Substitutions in a minibinder against an endoribonuclease

The target is an endoribonuclease that inhibits protein synthesis.

Target sequence: MENQLKHLNPEGLFKSPAFSQVVTTEGSGKTIYIGGQNAVNSKAELVGKGDLSLQTEQVMKNIEIALQAAGATFSDLVKLNINLVHGQDAMQGFAAAQKFLSNASKPPAVTVLFVAALGQPDYLLEIEAIAFVGK

Starting minibinder sequence: SEFFKELKENLVNIKEMIENGFDFDISRFLLKTVLEKLDKVEKDEDAGLTEDDYETMKELRKRAYELLDMADKLDKEDRRRKGLN

Here is the predicted structure of the unmutated complex.
Amino acid sequence: MENQLKHLNPEGLFKSPAFSQVVTTEGSGKTIYIGGQNAVNSKAELVGKGDLSLQTEQVMKNIEIALQAAGATFSDLVKLNINLVHGQDAMQGFAAAQKFLSNASKPPAVTVLFVAALGQPDYLLEIEAIAFVGK
Amino acid sequence: SEFFKELKENLVNIKEMIENGFDFDISRFLLKTVLEKLDKVEKDEDAGLTEDDYETMKELRKRAYELLDMADKLDKEDRRRKGLN
Repeated sequence: MENQLKHLNPEGLFKSPAFSQVVTTEGSGKTIYIGGQNAVNSKAELVGKGDLSLQTEQVMKNIEIALQAAGATFSDLVKLNINLVHGQDAMQGFAAAQKFLSNASKPPAVTVLFVAALGQPDYLLEIEAIAFVGK
Repeated sequence: SEFFKELKENLVNIKEMIENGFDFDISRFLLKTVLEKLDKVEKDEDAGLTEDDYETMKELRKRAYELLDMADKLDKEDRRRKGLN
């Protein structure tokens, strides 16, 4: 019984290669919750001021570090919650994130929101993630 | 192979995105990603591609370019209908 993480795109829901409509996890394993990541490095310095593409790249690097610390990869992602500051061009963030996500076997479930502001005024995006590694 | 099966499925899904006007910019990006994956595997000397695989890749490239053209046409028509630039 090895089907611990499944990606479902049922008939009746719109389909896209950019995301899975449903992701299920079954059996024993480790559920990994990654707190919202902003475009800051390990010294809390902002990377890519005013540049959504560069900020997204740093956010994805931070998520990669968090996944590795938990023994996971981007292929183990279940869900991404993507928060963009209102007015940003989402395509710039999407393109930058795909440099990391396109190497995963299947895409996670995704929510994208445009928000009025984030925790610091120079943050243009924040991504939180959920992953699962089966035992 | 599962690689080509996945790309074929992606192209079907992208076609539906384009036909429904979901997001033409995302659709074009995803099509370019398909083309990049094909280029990468063709340059990989360890991929073990057969002549049938090369023919499949030719068909997939042709389909991706057709969809790019469709996306450009429908995007332009959609912008004209909505009064956008």

Every structure and binding outcome described here comes from computation, not from experiment.

The first design makes the substitution N10W in the binder's first helix, where N10 rests against target P17. Is predicted binding impaired? No, it is preserved. W10 touches the same proline and finds no additional partner, which may be why the large ring brings no advantage. The starting design remains the incumbent, the best so far and the basis for the next design.

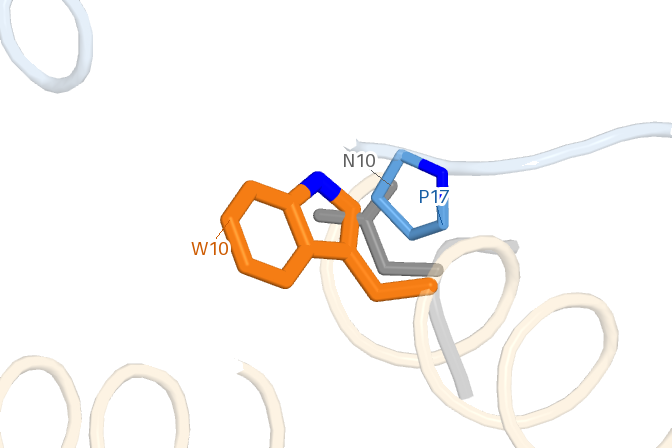
N10W beside target P17, with the old side chain in gray, the new one in orange and the target in blue. Throughout, dashed lines are the polar contacts of just the one model drawn; a bond that most other predictions lack is treated as absent in the text.

L30F changes a leucine in the binder's second helix that contacts target P17 and A18. Is it fair to say that this design outperforms the incumbent? No, predicted performance is on par. F30 keeps both partners and reaches target F94, but binder I26 loses F94 and binder N13 loses P17. The gain and losses plausibly cancel, and L30 stays.

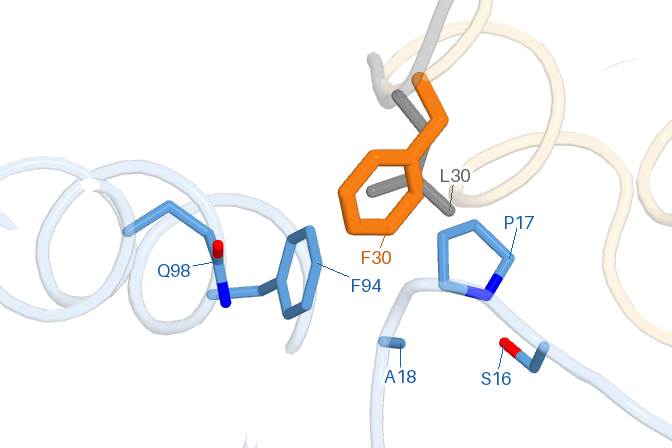
L30F with target S16, P17, A18, F94 and Q98.

D25E lengthens an acidic side chain in the binder's second helix that only grazes target M91. In which direction does it push predicted binding? Nowhere; binding stays put. E25 makes fuller contact with M91 but brings its negative charge near target D89, so repulsion may offset the added packing. The incumbent keeps D25.

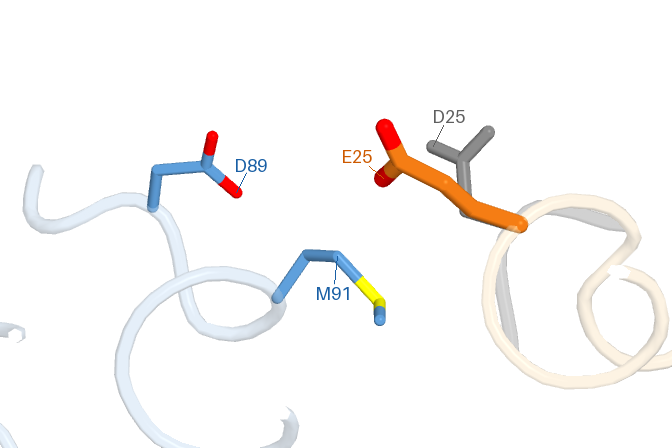
D25E with target D89 and M91.

D52E alters the binder's third helix, where D52 has no consistent contact with the target. Does it leave predicted binding better or worse than the incumbent's? Neither; the two look about equal. E52 also lacks a steady partner, as seems reasonable for a conservative change away from the interface. It is not carried forward.

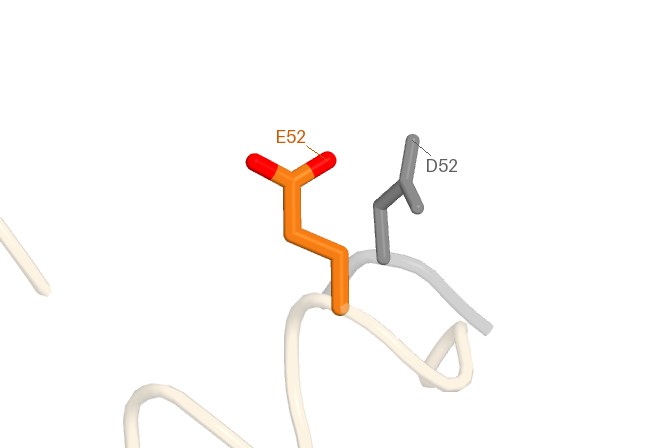
D52E, with no target residue near enough to be drawn.

I26R puts arginine in the binder's second helix, where I26 lies against target F94. Does it improve binding, or is it a liability? It is a predicted liability. The design cannot be placed on the target with confidence, so its contacts are unknown. A likely reason is that a charged group is costly to bury beside a hydrophobic ring. The incumbent stands.

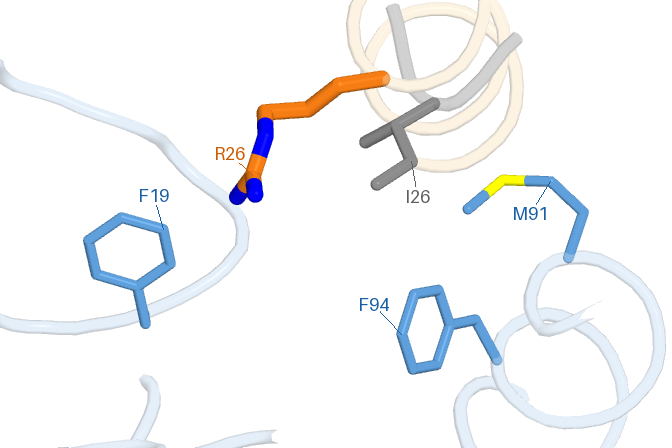
I26R with target F19, M91 and F94.

N10Q adds a methylene to the binder asparagine that touches target P17. Does this design retain, exceed or fall short of the incumbent's predicted binding? It falls short, and no reliable bound arrangement emerges. Size alone cannot be the cause, since the larger tryptophan is tolerated here, and the contacts leave the difference unexplained. N10 is kept.

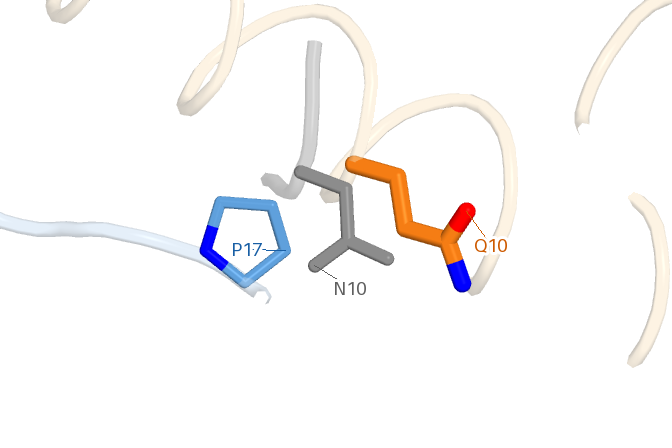
N10Q with target P17.

F29L removes a ring from the binder's second helix that contacts target M91, F94, A95 and Q98. Is binding impaired? No, it is predicted to hold. L29 gives up Q98 but still meets M91, F94 and A95, suggesting that a hydrophobic side chain can cover this stretch of target helix without being aromatic. The incumbent keeps F29.

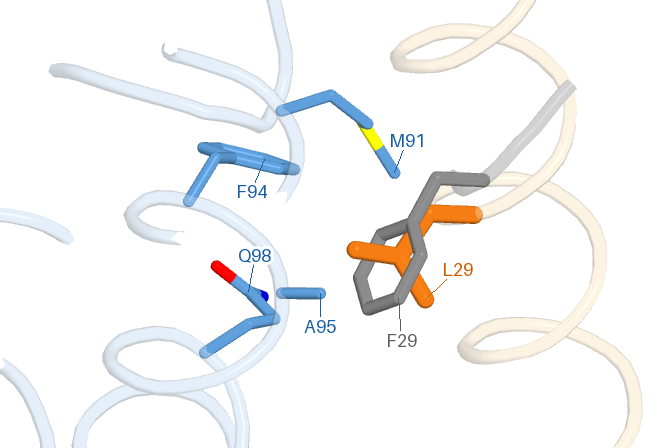
F29L with target M91, F94, A95 and Q98.

I26F places a ring where the binder's isoleucine touches target F94. Is it accurate to say that this design outperforms the incumbent? It is, by a large predicted margin. F26 contacts target F19, M91 and F94, and probably fills this hydrophobic patch more completely than isoleucine does.

The binder also shifts on the target. Its E6 gains a salt bridge to target K106, while its E9 meets target K15 and approaches the like charge of target E11. Binder N13, M17 and F22 lose their respective contacts with target P17, S16 and F14. Some of the benefit may therefore come from the new seating. The I26F design becomes the incumbent.

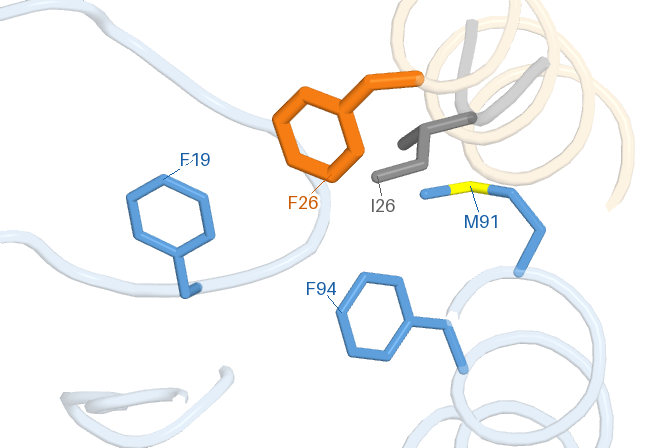
I26F with target F19, M91 and F94.

F26Y adds a hydroxyl to the binder ring nestled among target F19, M91 and F94. In which direction does it push predicted binding? Sharply downward. Y26 holds on to M91 alone, and binder T33 loses contact with target A18. The patch seems to offer neither room nor a hydrogen-bond partner for the hydroxyl, so being aromatic is not enough. F26 stays.

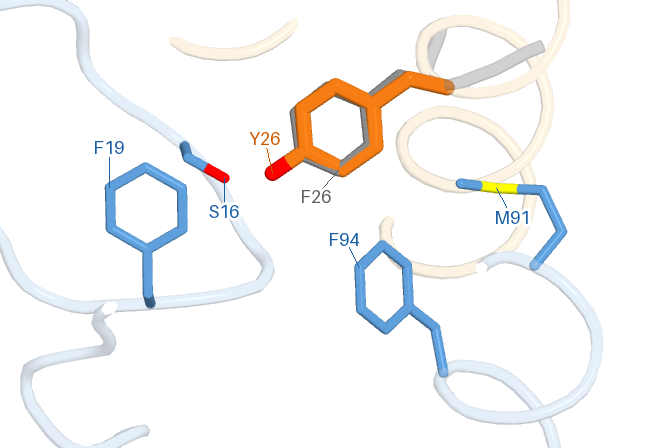
F26Y with target S16, F19, M91 and F94.

N10D replaces a binder amide that, in the current incumbent, touches target P17 and hydrogen-bonds to the backbone of target K15. Does it leave predicted binding better or worse? Far worse, with no dependable placement on the target. Aspartate has nearly the shape of asparagine, but it is charged and its side chain cannot donate a hydrogen bond. Either difference could be responsible, and N10 remains.

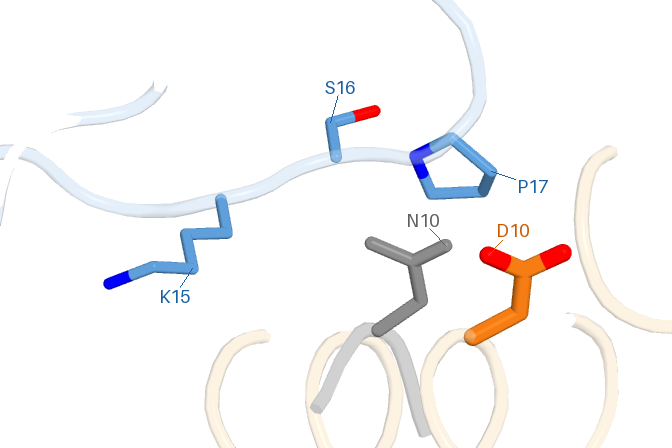
N10D with target K15, S16 and P17.

E9W changes a glutamate in the binder's first helix that lies along target K15 and forms a salt bridge with it, while sitting near the negative charge of target E11. Is the substitution an improvement or a liability? It is a liability for predicted binding. W9 still touches K15, but both charge interactions disappear. Relief from repulsion apparently does not make up for what the glutamate provides, and E9 is kept.

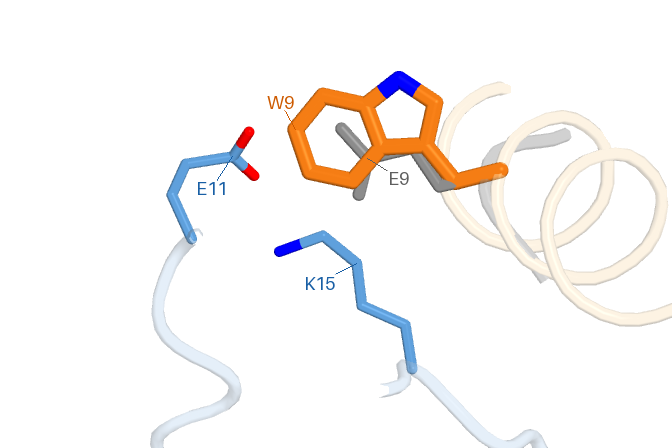
E9W with target E11 and K15.

N13S shortens a residue in the binder's first helix that contacts target F14 and K15 and hydrogen-bonds to the K15 backbone. Does the design retain, exceed or fall short of the incumbent's predicted binding? It exceeds it. S13 has the same partners and the same backbone bond, so the contacts do not explain the gain. Perhaps the smaller side chain fits more easily against the target loop. This design, carrying I26F+N13S, becomes the incumbent.

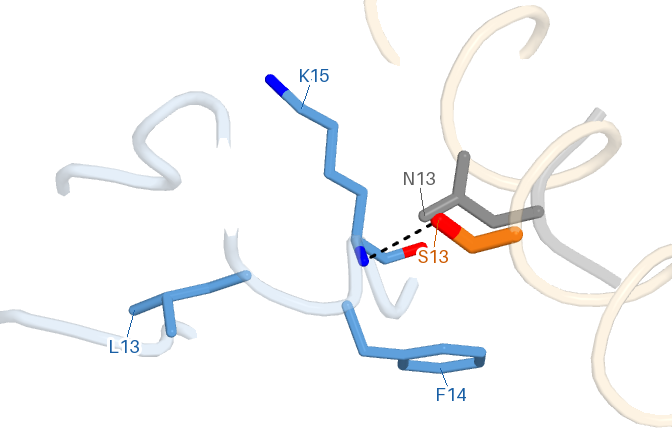
N13S with target L13, F14 and K15.

L30Y+V34E alters neighbouring turns of the binder's second helix, where L30 touches target F14 and P17 and V34 touches P17. Is predicted binding impaired? Yes, severely, and the modelled complex is too uncertain to assign contacts. Both substitutions bring polar groups to a nonpolar contact, which may be unfavorable, but neither can be blamed individually. The incumbent is unchanged.

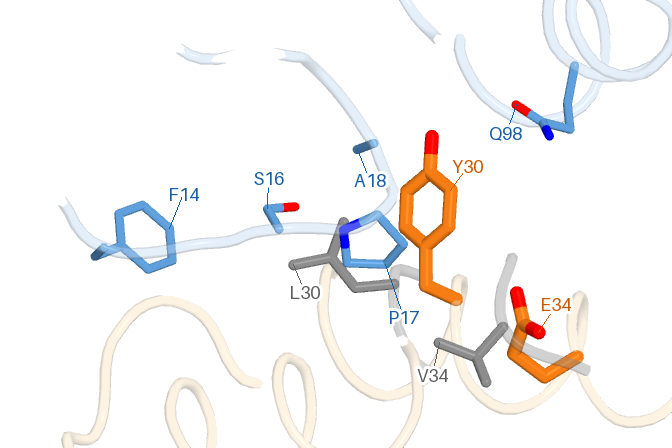
L30Y+V34E with target F14, S16, P17, A18 and Q98.

S13D puts a negative charge in place of the binder serine that contacts target F14 and K15 and bonds to the K15 backbone. Can this design be said to outperform the incumbent? No, it is predicted to underperform badly. D13 still touches K15 but loses F14 and the hydrogen bond.

The binder moves, bringing its F26 to target A18 and its F29 to target A95, while its E9 leaves target E11 and K15 and gives up the salt bridge. A carboxylate probably cannot replace the hydrogen-bond donor that both serine and asparagine offer. S13 stays.

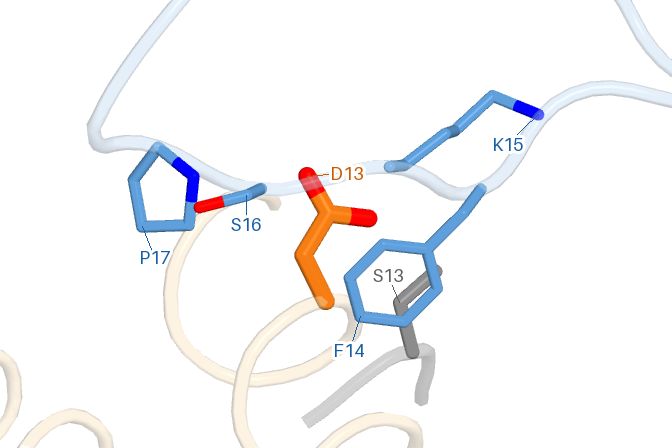
S13D with target F14, K15, S16 and P17.

S13L exchanges that same binder serine, with its contact to target F14 and its bond to the target K15 backbone, for a hydrophobic residue. Which way does it push predicted binding? Steeply downward. L13 lies against target K15, S16 and P17, without F14 or the hydrogen bond.

In the shifted complex, binder F22, F26 and F29 gain target F14, A18 and A95, respectively. However, binder E6 loses its salt bridge to target K106, and binder E9 moves away from target E11 and K15. Together, the variants at position 13 suggest a need for a compact hydrogen-bond donor. The incumbent keeps S13.

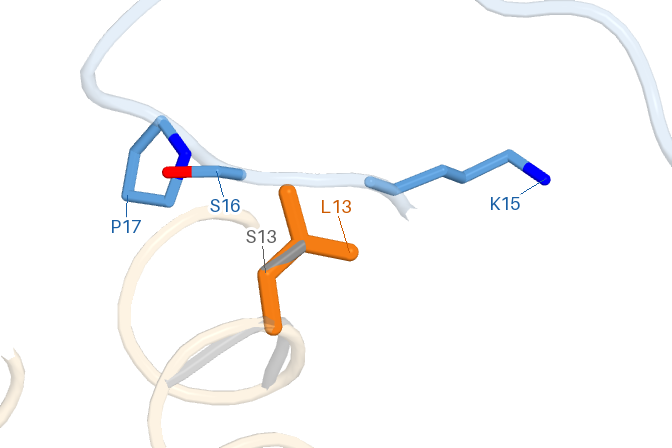
S13L with target K15, S16 and P17, the old binder superimposed on the new pose.

I14V trims a residue in the binder's first helix that rests on target P17. Does it leave predicted binding better or worse than the incumbent's? Neither; it looks about equal. V14 loses the proline and only brushes target F14. This contact with P17 appears dispensable, perhaps because other binder residues also cover the proline. I14 is retained.

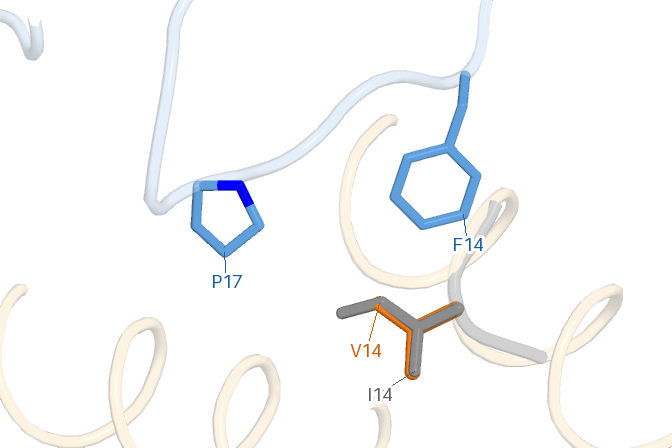
I14V with target F14 and P17.

L30T puts a shorter, polar side chain where the binder's leucine meets target F14 and P17. Does it improve binding, or is it a liability? It is predicted to be a major liability. T30 reaches only P17. Binder E9 also loses its salt bridge to target K15, and binder N10 and K37 lose their hydrogen bonds to the backbones of target K15 and P17, respectively. Since phenylalanine is tolerated here in the starting design, hydrophobic bulk may be what steadies the surrounding polar contacts. L30 stays.

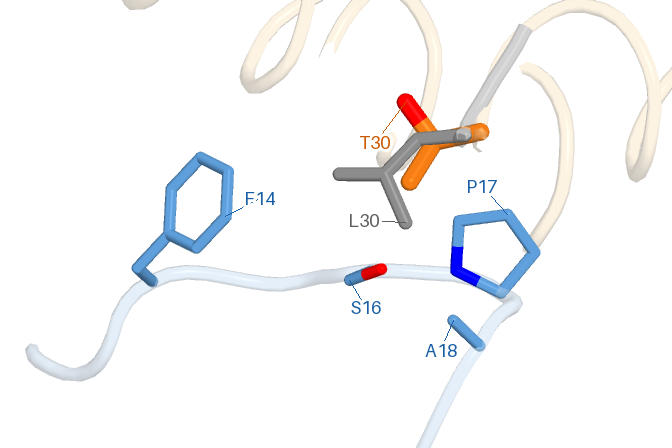
L30T with target F14, S16, P17 and A18.

T33V+E36L makes the binder's second helix more hydrophobic, where T33 contacts target P17 and A18 and E36 just skims target Q98. Does the design retain, exceed or fall short of the incumbent's predicted binding? It exceeds it. V33 keeps P17 and A18 and adds Q98, while L36 and binder K40 both meet target S102. Extending the packed surface along the helix is a plausible reason, although the credit cannot be divided between the substitutions. Both are carried forward.

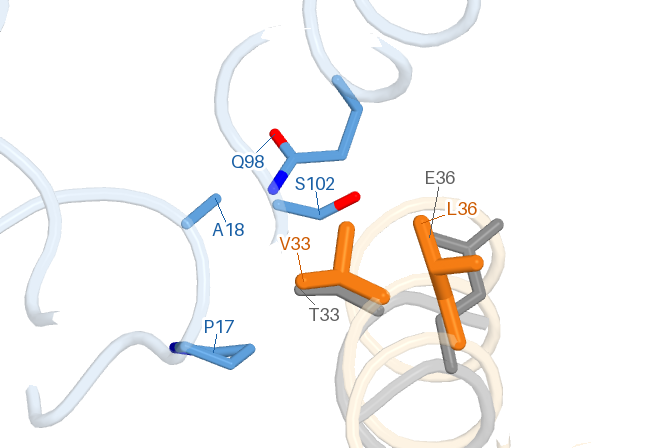
T33V+E36L with target P17, A18, Q98 and S102.

The best design overall is N13S+I26F+T33V+E36L. It is predicted to bind far better than the starting design, and its interface is modelled with confidence.

Final minibinder sequence: SEFFKELKENLVSIKEMIENGFDFDFSRFLLKVVLLKLDKVEKDEDAGLTEDDYETMKELRKRAYELLDMADKLDKEDRRRKGLN

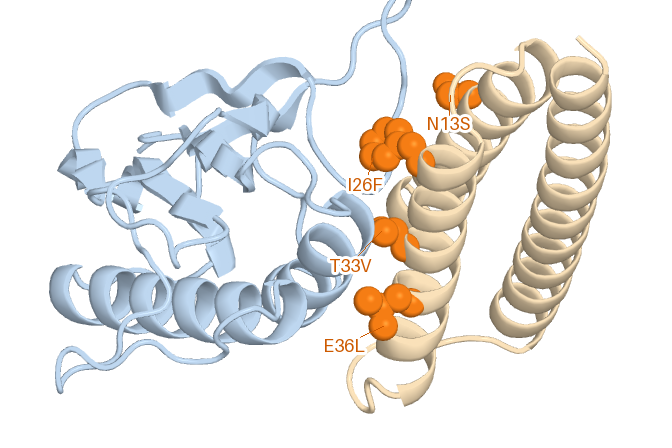
The whole final complex, with the target in pale blue, the binder in pale orange and the side chains that differ from the start as orange spheres.

The predictions favor a binder whose first two helices engage the target loop from F14 to F19 and the neighbouring helical surface around target M91 and F94. The binder's second helix supplies most of the hydrophobic face. Phenylalanine is the best residue tried at position 26, where it spans target F19, M91 and F94. Position 30 appears to need a large nonpolar side chain near target F14 and P17, while position 29 accepts phenylalanine or leucine, at least in the starting design. Binder V33 and L36 are favored as a pair, extending the interface toward target Q98 and S102.

On the binder's first helix, the predictions favor precise polar contacts. Asparagine at position 10 and serine at position 13 both hydrogen-bond to the backbone of target K15. Glutamate is preferred to tryptophan at position 9, beside that same lysine. The salt bridge from binder E6 to target K106, like the hydrogen bond from binder K37 in the second helix to the target P17 backbone, belongs to the modelled interface but is not tested directly.

The predictions argue against arginine or tyrosine at binder position 26, threonine at 30, the L30Y+V34E pair, aspartate or glutamine at 10, and aspartate or leucine at 13. Conservative substitutions at binder positions 14, 25 and 52 make little difference to predicted binding, whereas at the heart of the interface a single added hydroxyl, or an amide exchanged for an acid, is expected to weaken it greatly.